The starting design is a nanobody of 126 residues, set against a carrier domain-containing protein from Gammaproteobacteria.

Target sequence: MDSVDAVRDFIKSLLELKGESSDVSDTEPLLPAGLIDSMDVVQTVLFLEENFGVDFSVRPFTPDDFESIESISRLASLEQWRI

Starting nanobody sequence: QVQLVESGGGPVEAGGSLRLSCAASGRTFGQRLMAWFRQAPGKEREFLSVLYVKVGLTSIADSVKGRFTMSRDPAKITVYLQMNGLKPEDTAVYYCAATNAAVLYRLLFAGDMDDWGQGTQVTVSS

Co-folded model of the target and the binder:
């Protein structure tokens, strides 16, 4: 499963657990629109580290990285062999 | 296994401040979530804050946002809860907790935690 597909599935499941619509596009604003919050960011960071081996102690991130599924998917690239 | 020891509780007057500490020891600490909960008399344990220890990323409950801050000492296996503007309703036993889970429920419940400290009493007088 590529990183975009995995991130999309993860984000959609977070929204469903919150009782929100999971009908979101890959470019739809998430953190800026308040669809995800700081707890969701913590869970997303953990998801990326566990499933893609990203080490956020050495790879910095900003709130902009959590703008959309597409943005989050770019964080998932450990070897940057996609996109 | 993670061993957690809270300290810093005690009596305090309304409007005052306290800083709680939680020293953690044991295996796999570097990737663990640590959290603060409290339990007032006759109530369920209430989630207050969580910290991803590896990077210091935090989230704090709306009920205490603006008054309580969670932090860590990156040189030690220690997390803190800074409590400002204390009110009598903040009177409770405060617990440090930890989990090694990679994915959490959207709402953190006490049942999600693997390890607990013994708690420290905070008593806020009016």
């Amino acid at each position: 499963m590529d990183s975009v597909d995995a991130v999309r599935d993860f984000i959609k499941s977070l929204l469903e657990l919150k009782g929100e619509s999971s009908d979101v596009s890959d470019t739809e604003p998430l953190l800026p629109a308040g669809l995800i919050d700081s707890m969701d960011v913590v869970q997303t960071v953990l998801f990326l580290e566990e499933n893609f081996g990203v080490d956020f102690s050495v790879r910095p991130f900003t709130p902009d990285d959590f703008e959309s599924i597409e943005s989050i998917s770019r964080l998932a690239s450990l070897e940057q062999w996609r996109i | 296994q993670v061993q957690l020891v809270e300290s810093g509780g005690g009596p305090v007057e309304a409007g005052g401040s306290l800083r709680l500490s939680c020293a953690a020891s044991g295996r796999t600490f570097g990737q663990r979530l640590m959290a603060w909960f409290r339990q007032a008399p006759g109530k369920e344990r209430e989630f207050l804050s969580v910290l991803y220890v590896k990077v210091g990323l935090t989230s704090i409950a709306d009920s205490v946002k603006g008054r309580f801050t969670m932090s860590r000492d990156p040189a030690k296996i220690t997390v803190y809860l800074q409590m400002n503007g204390l009110k009598p309703e903040d009177t409770a036993v405060y617990y440090c907790a930890a989990t090694n889970a990679a994915v959490l429920y959207r709402l953190l419940f006490a049942g999600d935690m693997d390890d607990w400290g013994q708690g420290t009493q905070v008593t806020v007088s009016s």

Residues are numbered sequentially along each chain, with no antibody scheme. The binder's CDR2 lies along a largely hydrophobic helical stretch of the target, from S38 to E49, and reaches the loop holding D55, F56 and S57. CDR3 meets target K18, D37, M39, Q43 and E50, while the binder's L33 in CDR1 rests on target L46 and its framework F47 on target M39. Every structure and binding outcome here is computed, and none is measured.

The first design makes S59I in CDR2, where the serine hydrogen-bonds to target S38 and sits against S38 and M39. The S59I form is predicted to grip the target far less tightly than the starting design. No reliable pose emerges. Isoleucine has no hydroxyl for that hydrogen bond, and its branched side chain may crowd the site.

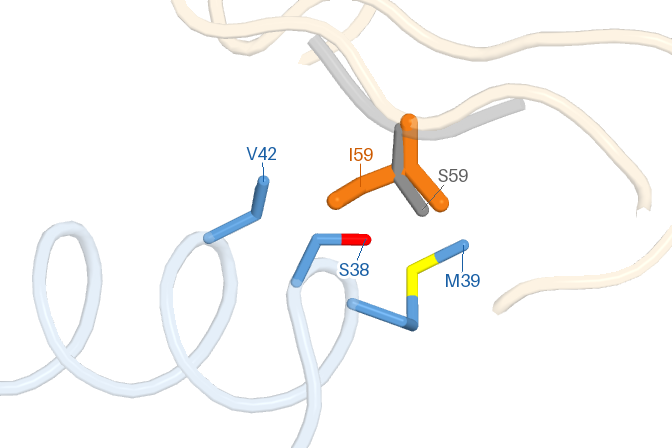
S59I, overlaid on the earlier pose near target S38, M39 and V42, with the old side chain gray, the new one orange and target residues blue. Dashes in these pictures mark polar contacts in a single prediction; the discussion ignores those that don't recur across predictions.

Next, K54S in CDR2 is paired with R106K in CDR3. K54 forms salt bridges with target E49 and D55, while R106 pairs with target D37 and lies near the like charge of K18. As a result of the two mutations, much of the predicted affinity is lost. The complex cannot be placed with confidence. Removing the lysine's salt bridges is a plausible cause, though R106K may contribute.

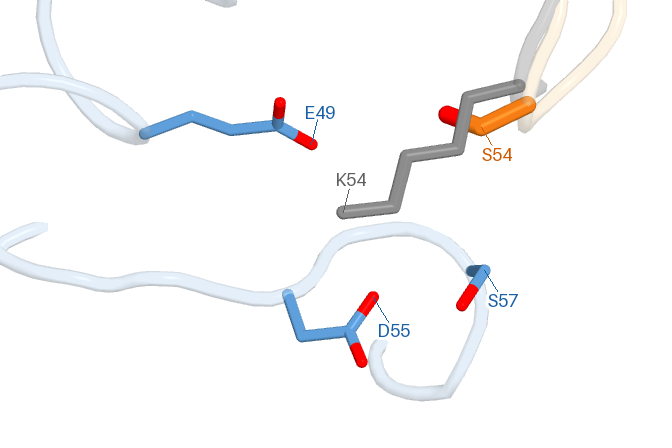
K54S beside target E49, D55 and S57.

K54Q changes that lysine alone, at its place between target E49, D55 and S57. The modelled grip of the K54Q variant loosens. Again the pose is uncertain. Glutamine is long and polar but neutral, which suggests that this acidic patch favors a positive charge.

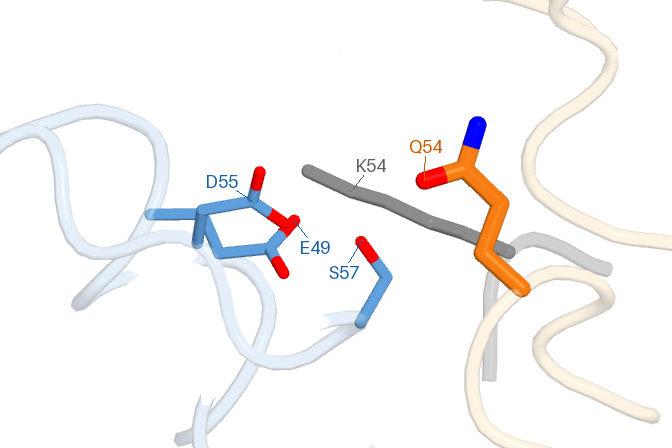
K54Q beside target E49, D55 and S57.

L108N replaces a CDR3 leucine that lies against target M39. The L108N form is predicted to grip more tightly and becomes the best design so far. N108 makes no lasting target contact, but the binder's F109 now meets M39. K54 stops packing against target E49, and Y105 loses a backbone hydrogen bond to target Q43. The gain may come from the loop resettling to bring an aromatic ring onto the methionine.

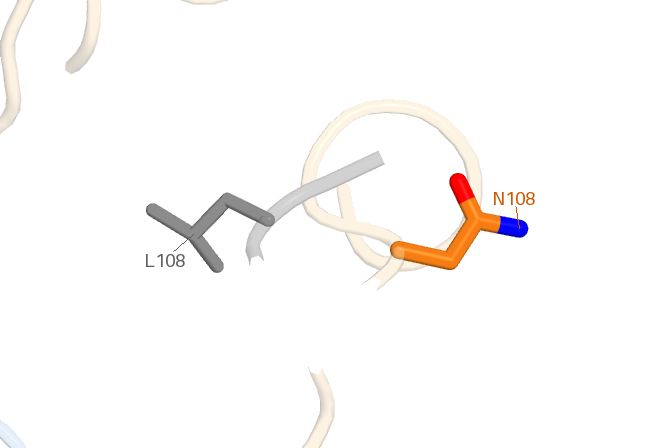
L108N, with the old binder overlaid on the new pose and no target residue near enough to draw.

With L108N carried forward, L33I and L107F are made together. L33 rests on target L46, and L107 in CDR3 only grazes target L17. With these mutations, computed affinity is lost relative to the best design so far. I33 still meets L46 and F107 still grazes L17, so the contacts do not explain the drop.

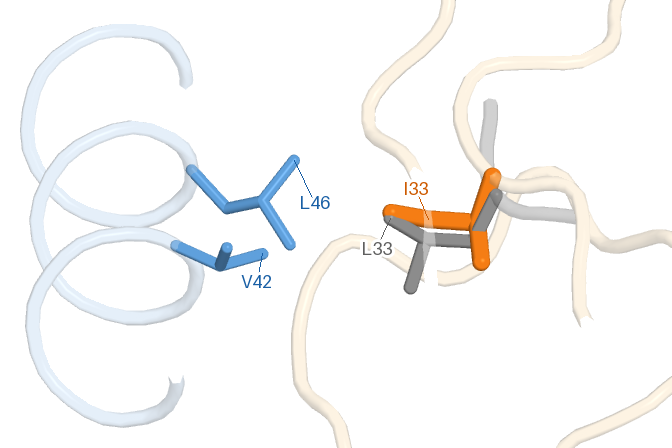
L33I near target V42 and L46.

S59N comes with Y105F in CDR3. In the current pose S59 hydrogen-bonds to target S38 and the backbone of M39, and Y105 leans on target F10. The predicted grip of this variant loosens sharply. It has no trustworthy pose. Either mutation could be responsible, but the result fits S59I in suggesting a snug site suited to serine's small hydroxyl.

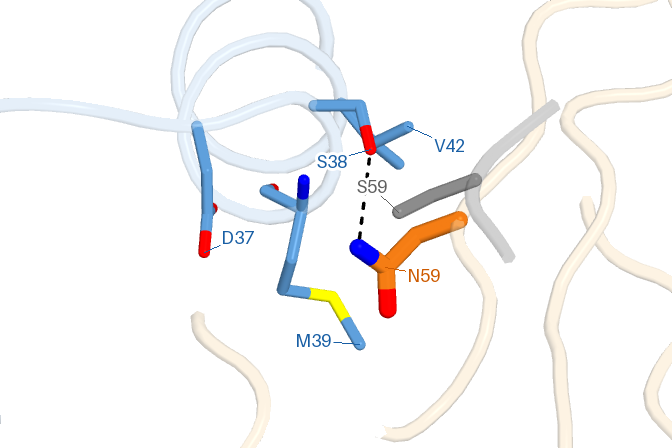
S59N among target D37, S38, M39 and V42.

The next design combines L57G and L104M. L57 in CDR2 covers target V41, V42, V45 and F61, while L104 in CDR3 touches target L46 and hydrogen-bonds through its backbone to Q43. This form is expected to grip far less tightly. No dependable pose is found. Glycine would leave the hydrophobic patch uncovered and make the loop more flexible, although the methionine's share is unknown.

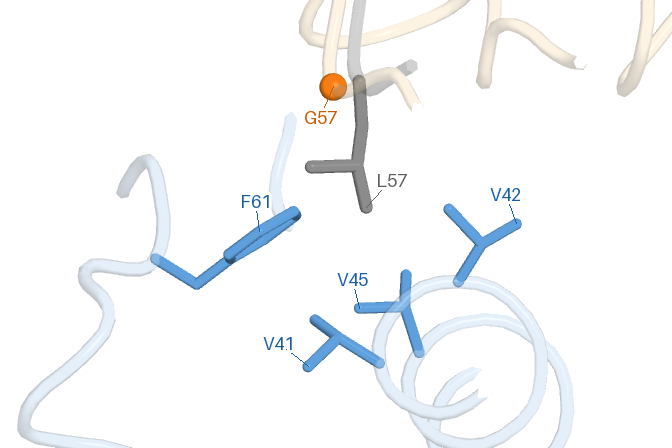
L57G over target V41, V42, V45 and F61.

Y52G is paired with L104I. Y52 in CDR2 lies across target V45, L46 and E49 and hydrogen-bonds to E49, and L104 sits at target Q43 and L46 as before. As a result of this pair, predicted affinity is lost. G52 only brushes target V42, and K54 loses its salt bridge to E49. I104 keeps the backbone bond to Q43 but leaves L46. The missing ring and its hydrogen bond are a likely cost, though neither mutation is isolated.

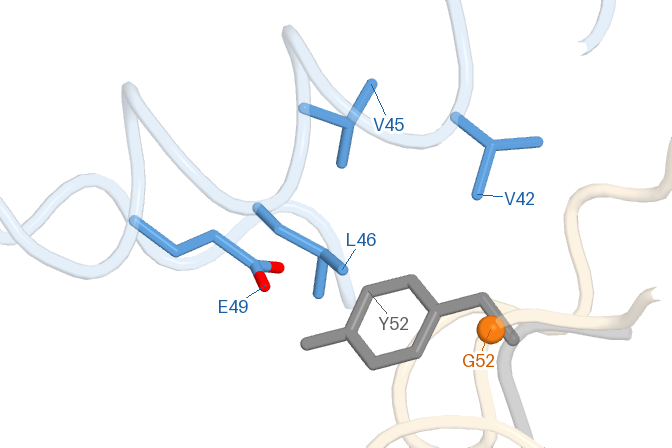
Y52G near target V42, V45, L46 and E49.

K54H and V103L follow. K54 bridges target E49 and D55, and V103 in CDR3 just reaches target Q43. The modelled grip of this variant loosens. H54 makes only a glancing contact with target S57, and L103 finds no steady partner. Histidine is shorter than lysine and mostly neutral, so lost charge pairing would fit this result along with those for serine and glutamine.

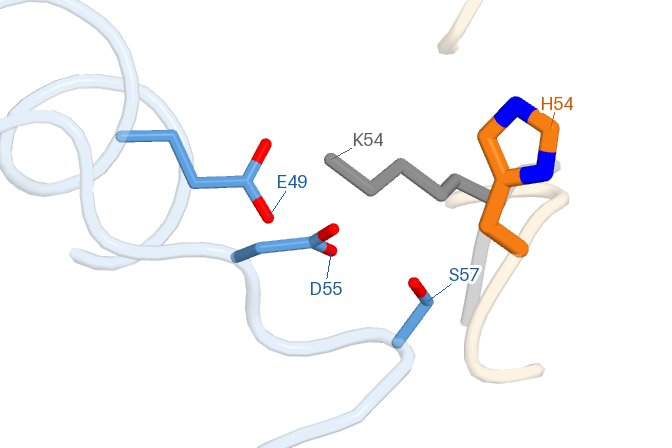
K54H beside target E49, D55 and S57.

Y52H and V103F change the tyrosine on target V45, L46 and E49 and the valine at the edge of target Q43. This form is predicted to grip more tightly, and both mutations enter the best design so far. F103 nestles against target F10, L14, L17 and Q43, and H52 keeps the hydrogen bond to E49. The binder's R32 gains contact with target L46, while K54 gives up its salt bridge to E49. Phenylalanine reaching a hydrophobic patch that valine and leucine miss is an attractive explanation, but the histidine may also help.

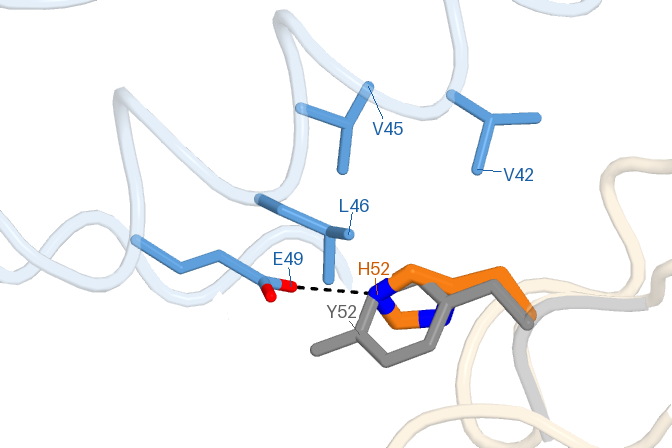
Y52H near target V42, V45, L46 and E49.

On this new background, L33F enlarges the CDR1 leucine that rests on target L46. As a result of L33F, computed affinity falls steeply. The model settles on no convincing pose. The space beside the target helix is probably too tight for a rigid aromatic ring.

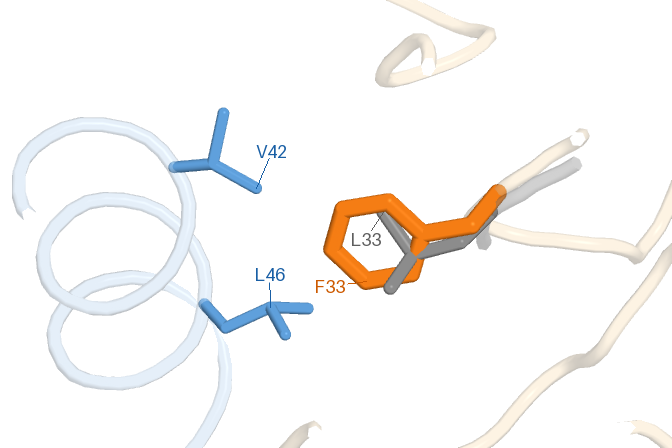
L33F near target V42 and L46.

L57V shortens the leucine that here touches target V41 and V42. The predicted grip of the L57V variant neither tightens nor loosens appreciably, and leucine stays. V57 contacts target V42 and F61. Trading one hydrophobic neighbor for another seems to preserve enough cover of the patch.

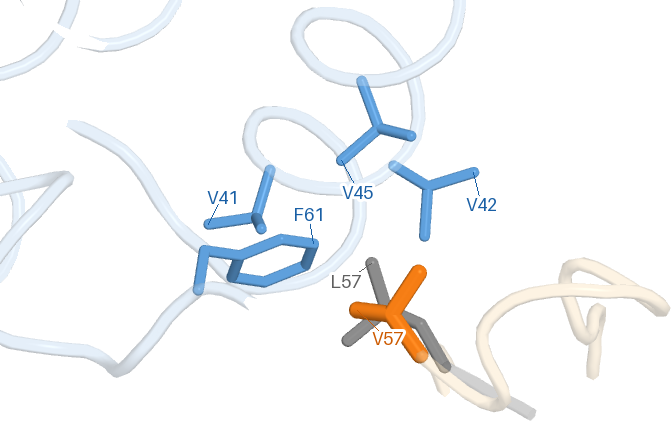
L57V over target V41, V42, V45 and F61.

V50R changes a CDR2 valine that sits against target M39. The V50R form is expected to grip far less tightly. Its pose cannot be established. A long, charged side chain probably fits poorly in the close, nonpolar space around the methionine.

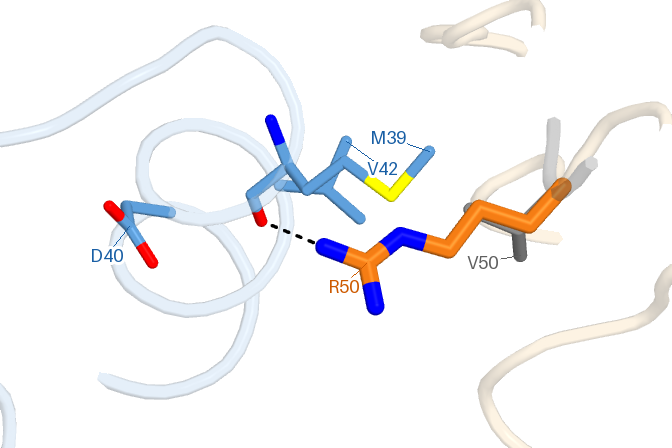
V50R near target M39, D40 and V42.

R106Y replaces the arginine that now forms salt bridges with target D37 and D40, touches M39 and lies near K18. As a result of R106Y, predicted affinity is gained, making this the best design so far. Y106 has no persistent target contact, while the binder's L104 gains packing against target Q43. Relief of repulsion from K18, or a better seated CDR3, may outweigh the lost salt bridges.

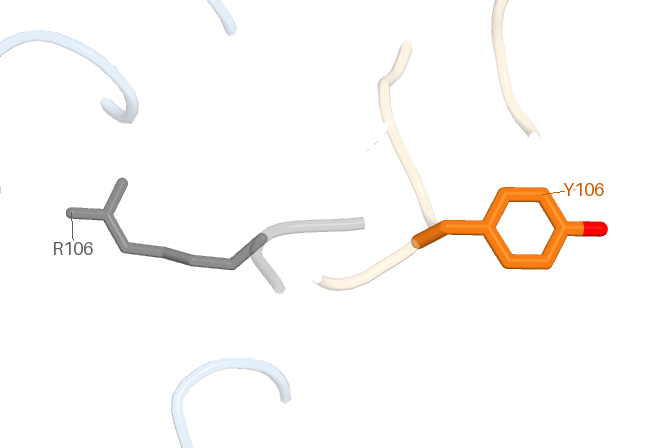
R106Y, with the old binder overlaid on the new pose and no target residue within drawing range.

With R106Y retained, A102S adds a hydroxyl to the CDR3 alanine that touches target E50. The modelled grip of the A102S variant is about unchanged, and alanine is kept. S102 rests on E50 without forming a hydrogen bond, so the hydroxyl appears to add little.

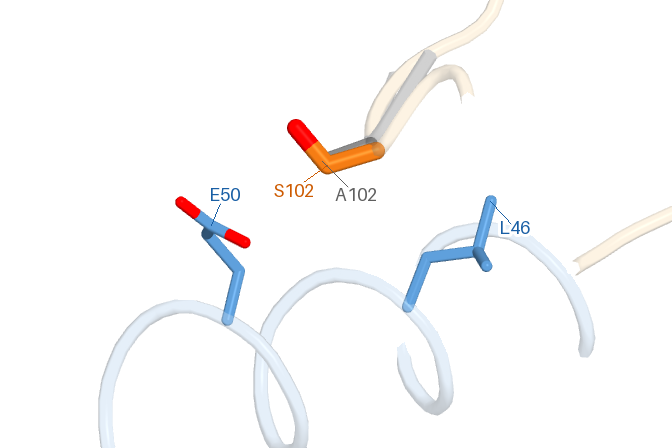
A102S near target L46 and E50.

V55S and L57I are made together in CDR2. V55 contacts target F56 and F61, and L57 contacts target V41, V42 and V45. This form is predicted to grip more tightly and takes over as the best design so far. S55 keeps both phenylalanine contacts, and I57 shifts to target V41, F61 and F66. The binder's H52 now packs against target V45 and F56, and R32 gains a salt bridge to E49. The loop may be seated better against the aromatic residues, but the credit cannot be divided between the mutations.

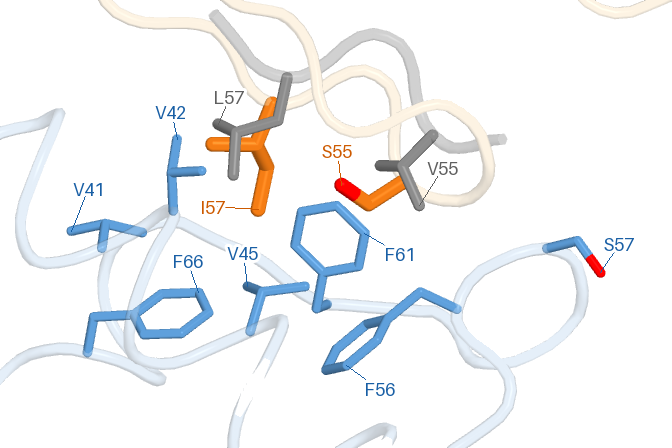
V55S and L57I among target V41, V45, F56, F61 and F66.

With both carried forward, A102S is tried on the updated binder, whose alanine still meets target E50. Computed affinity is neither gained nor lost to any clear degree, so the mutation is not kept. Serine makes the same contact, suggesting that either small residue fits.

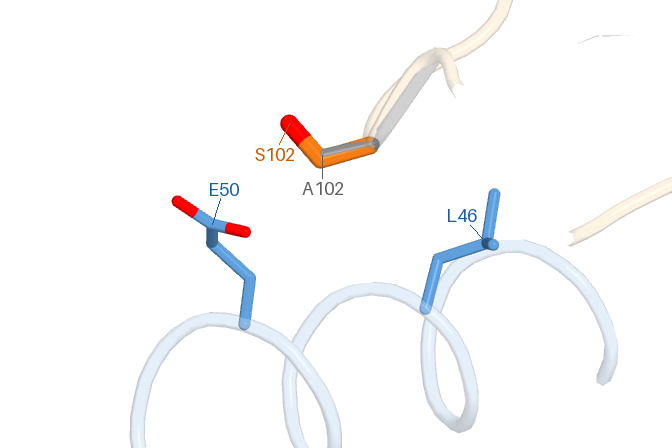
A102S in the updated binder, near target L46 and E50.

L33V and A102S then alter the residues touching target L46 and E50, respectively. The predicted grip of this variant stays about the same, and neither mutation is adopted. Both contacts persist, and the binder's L104 picks up target M39 as its framework F47 lets go of it. These shifts may roughly cancel.

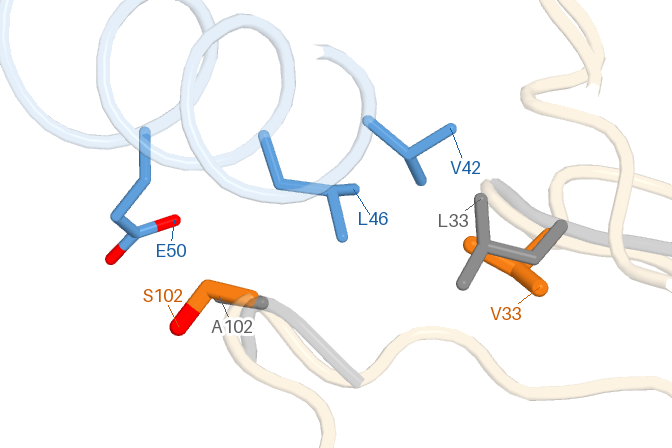
L33V and A102S near target V42, L46 and E50.

The overall best design carries Y52H, V55S, L57I, V103F, R106Y and L108N. It is predicted to bind far more tightly than the start, with a confidently modelled interface.

Final nanobody sequence: QVQLVESGGGPVEAGGSLRLSCAASGRTFGQRLMAWFRQAPGKEREFLSVLHVKSGITSIADSVKGRFTMSRDPAKITVYLQMNGLKPEDTAVYYCAATNAAFLYYLNFAGDMDDWGQGTQVTVSS

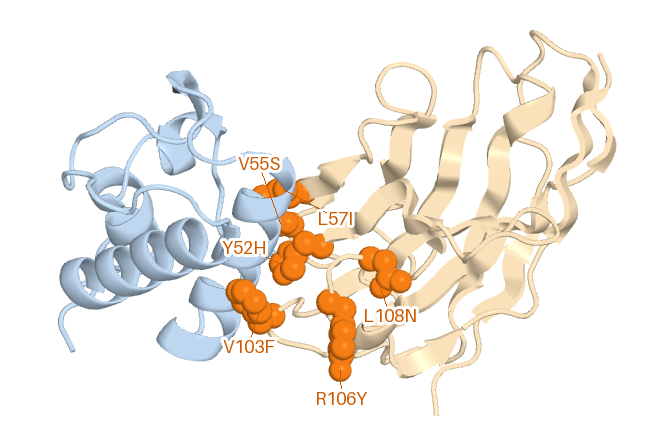
The final complex, with the target pale blue, the binder pale orange and the side chains that differ from the start as orange spheres.

Against this target, the predictions favor close hydrophobic cover with a few well-placed polar groups. The binder's F47, V50 and F109 surround target M39, and F103 reaches target F10, L14 and L17. Position 57 suits a branched aliphatic side chain, with isoleucine meeting target V41, F61 and F66 alongside serine at 55. Position 33 suits leucine against target L46 and tolerates valine in the pairing tried.

Among the polar contacts, the predictions favor S59 for hydrogen bonds to target S38 and M39, and a hydrogen-bonding ring such as H52 at target E49. Positive charge fits the acidic edge, with K54 at target D55 and R32 at target E49 and E50. The backbone of L104 holds target Q43, position 102 accepts alanine or serine, and positions 106 and 108 do better as tyrosine and asparagine despite making no steady contact.

The predictions disfavor an aromatic ring at binder position 33, arginine at 50, larger side chains at 59 and loss of the charge at 54. Glycine at 52 or 57 also looks best avoided, though each appears only alongside another mutation.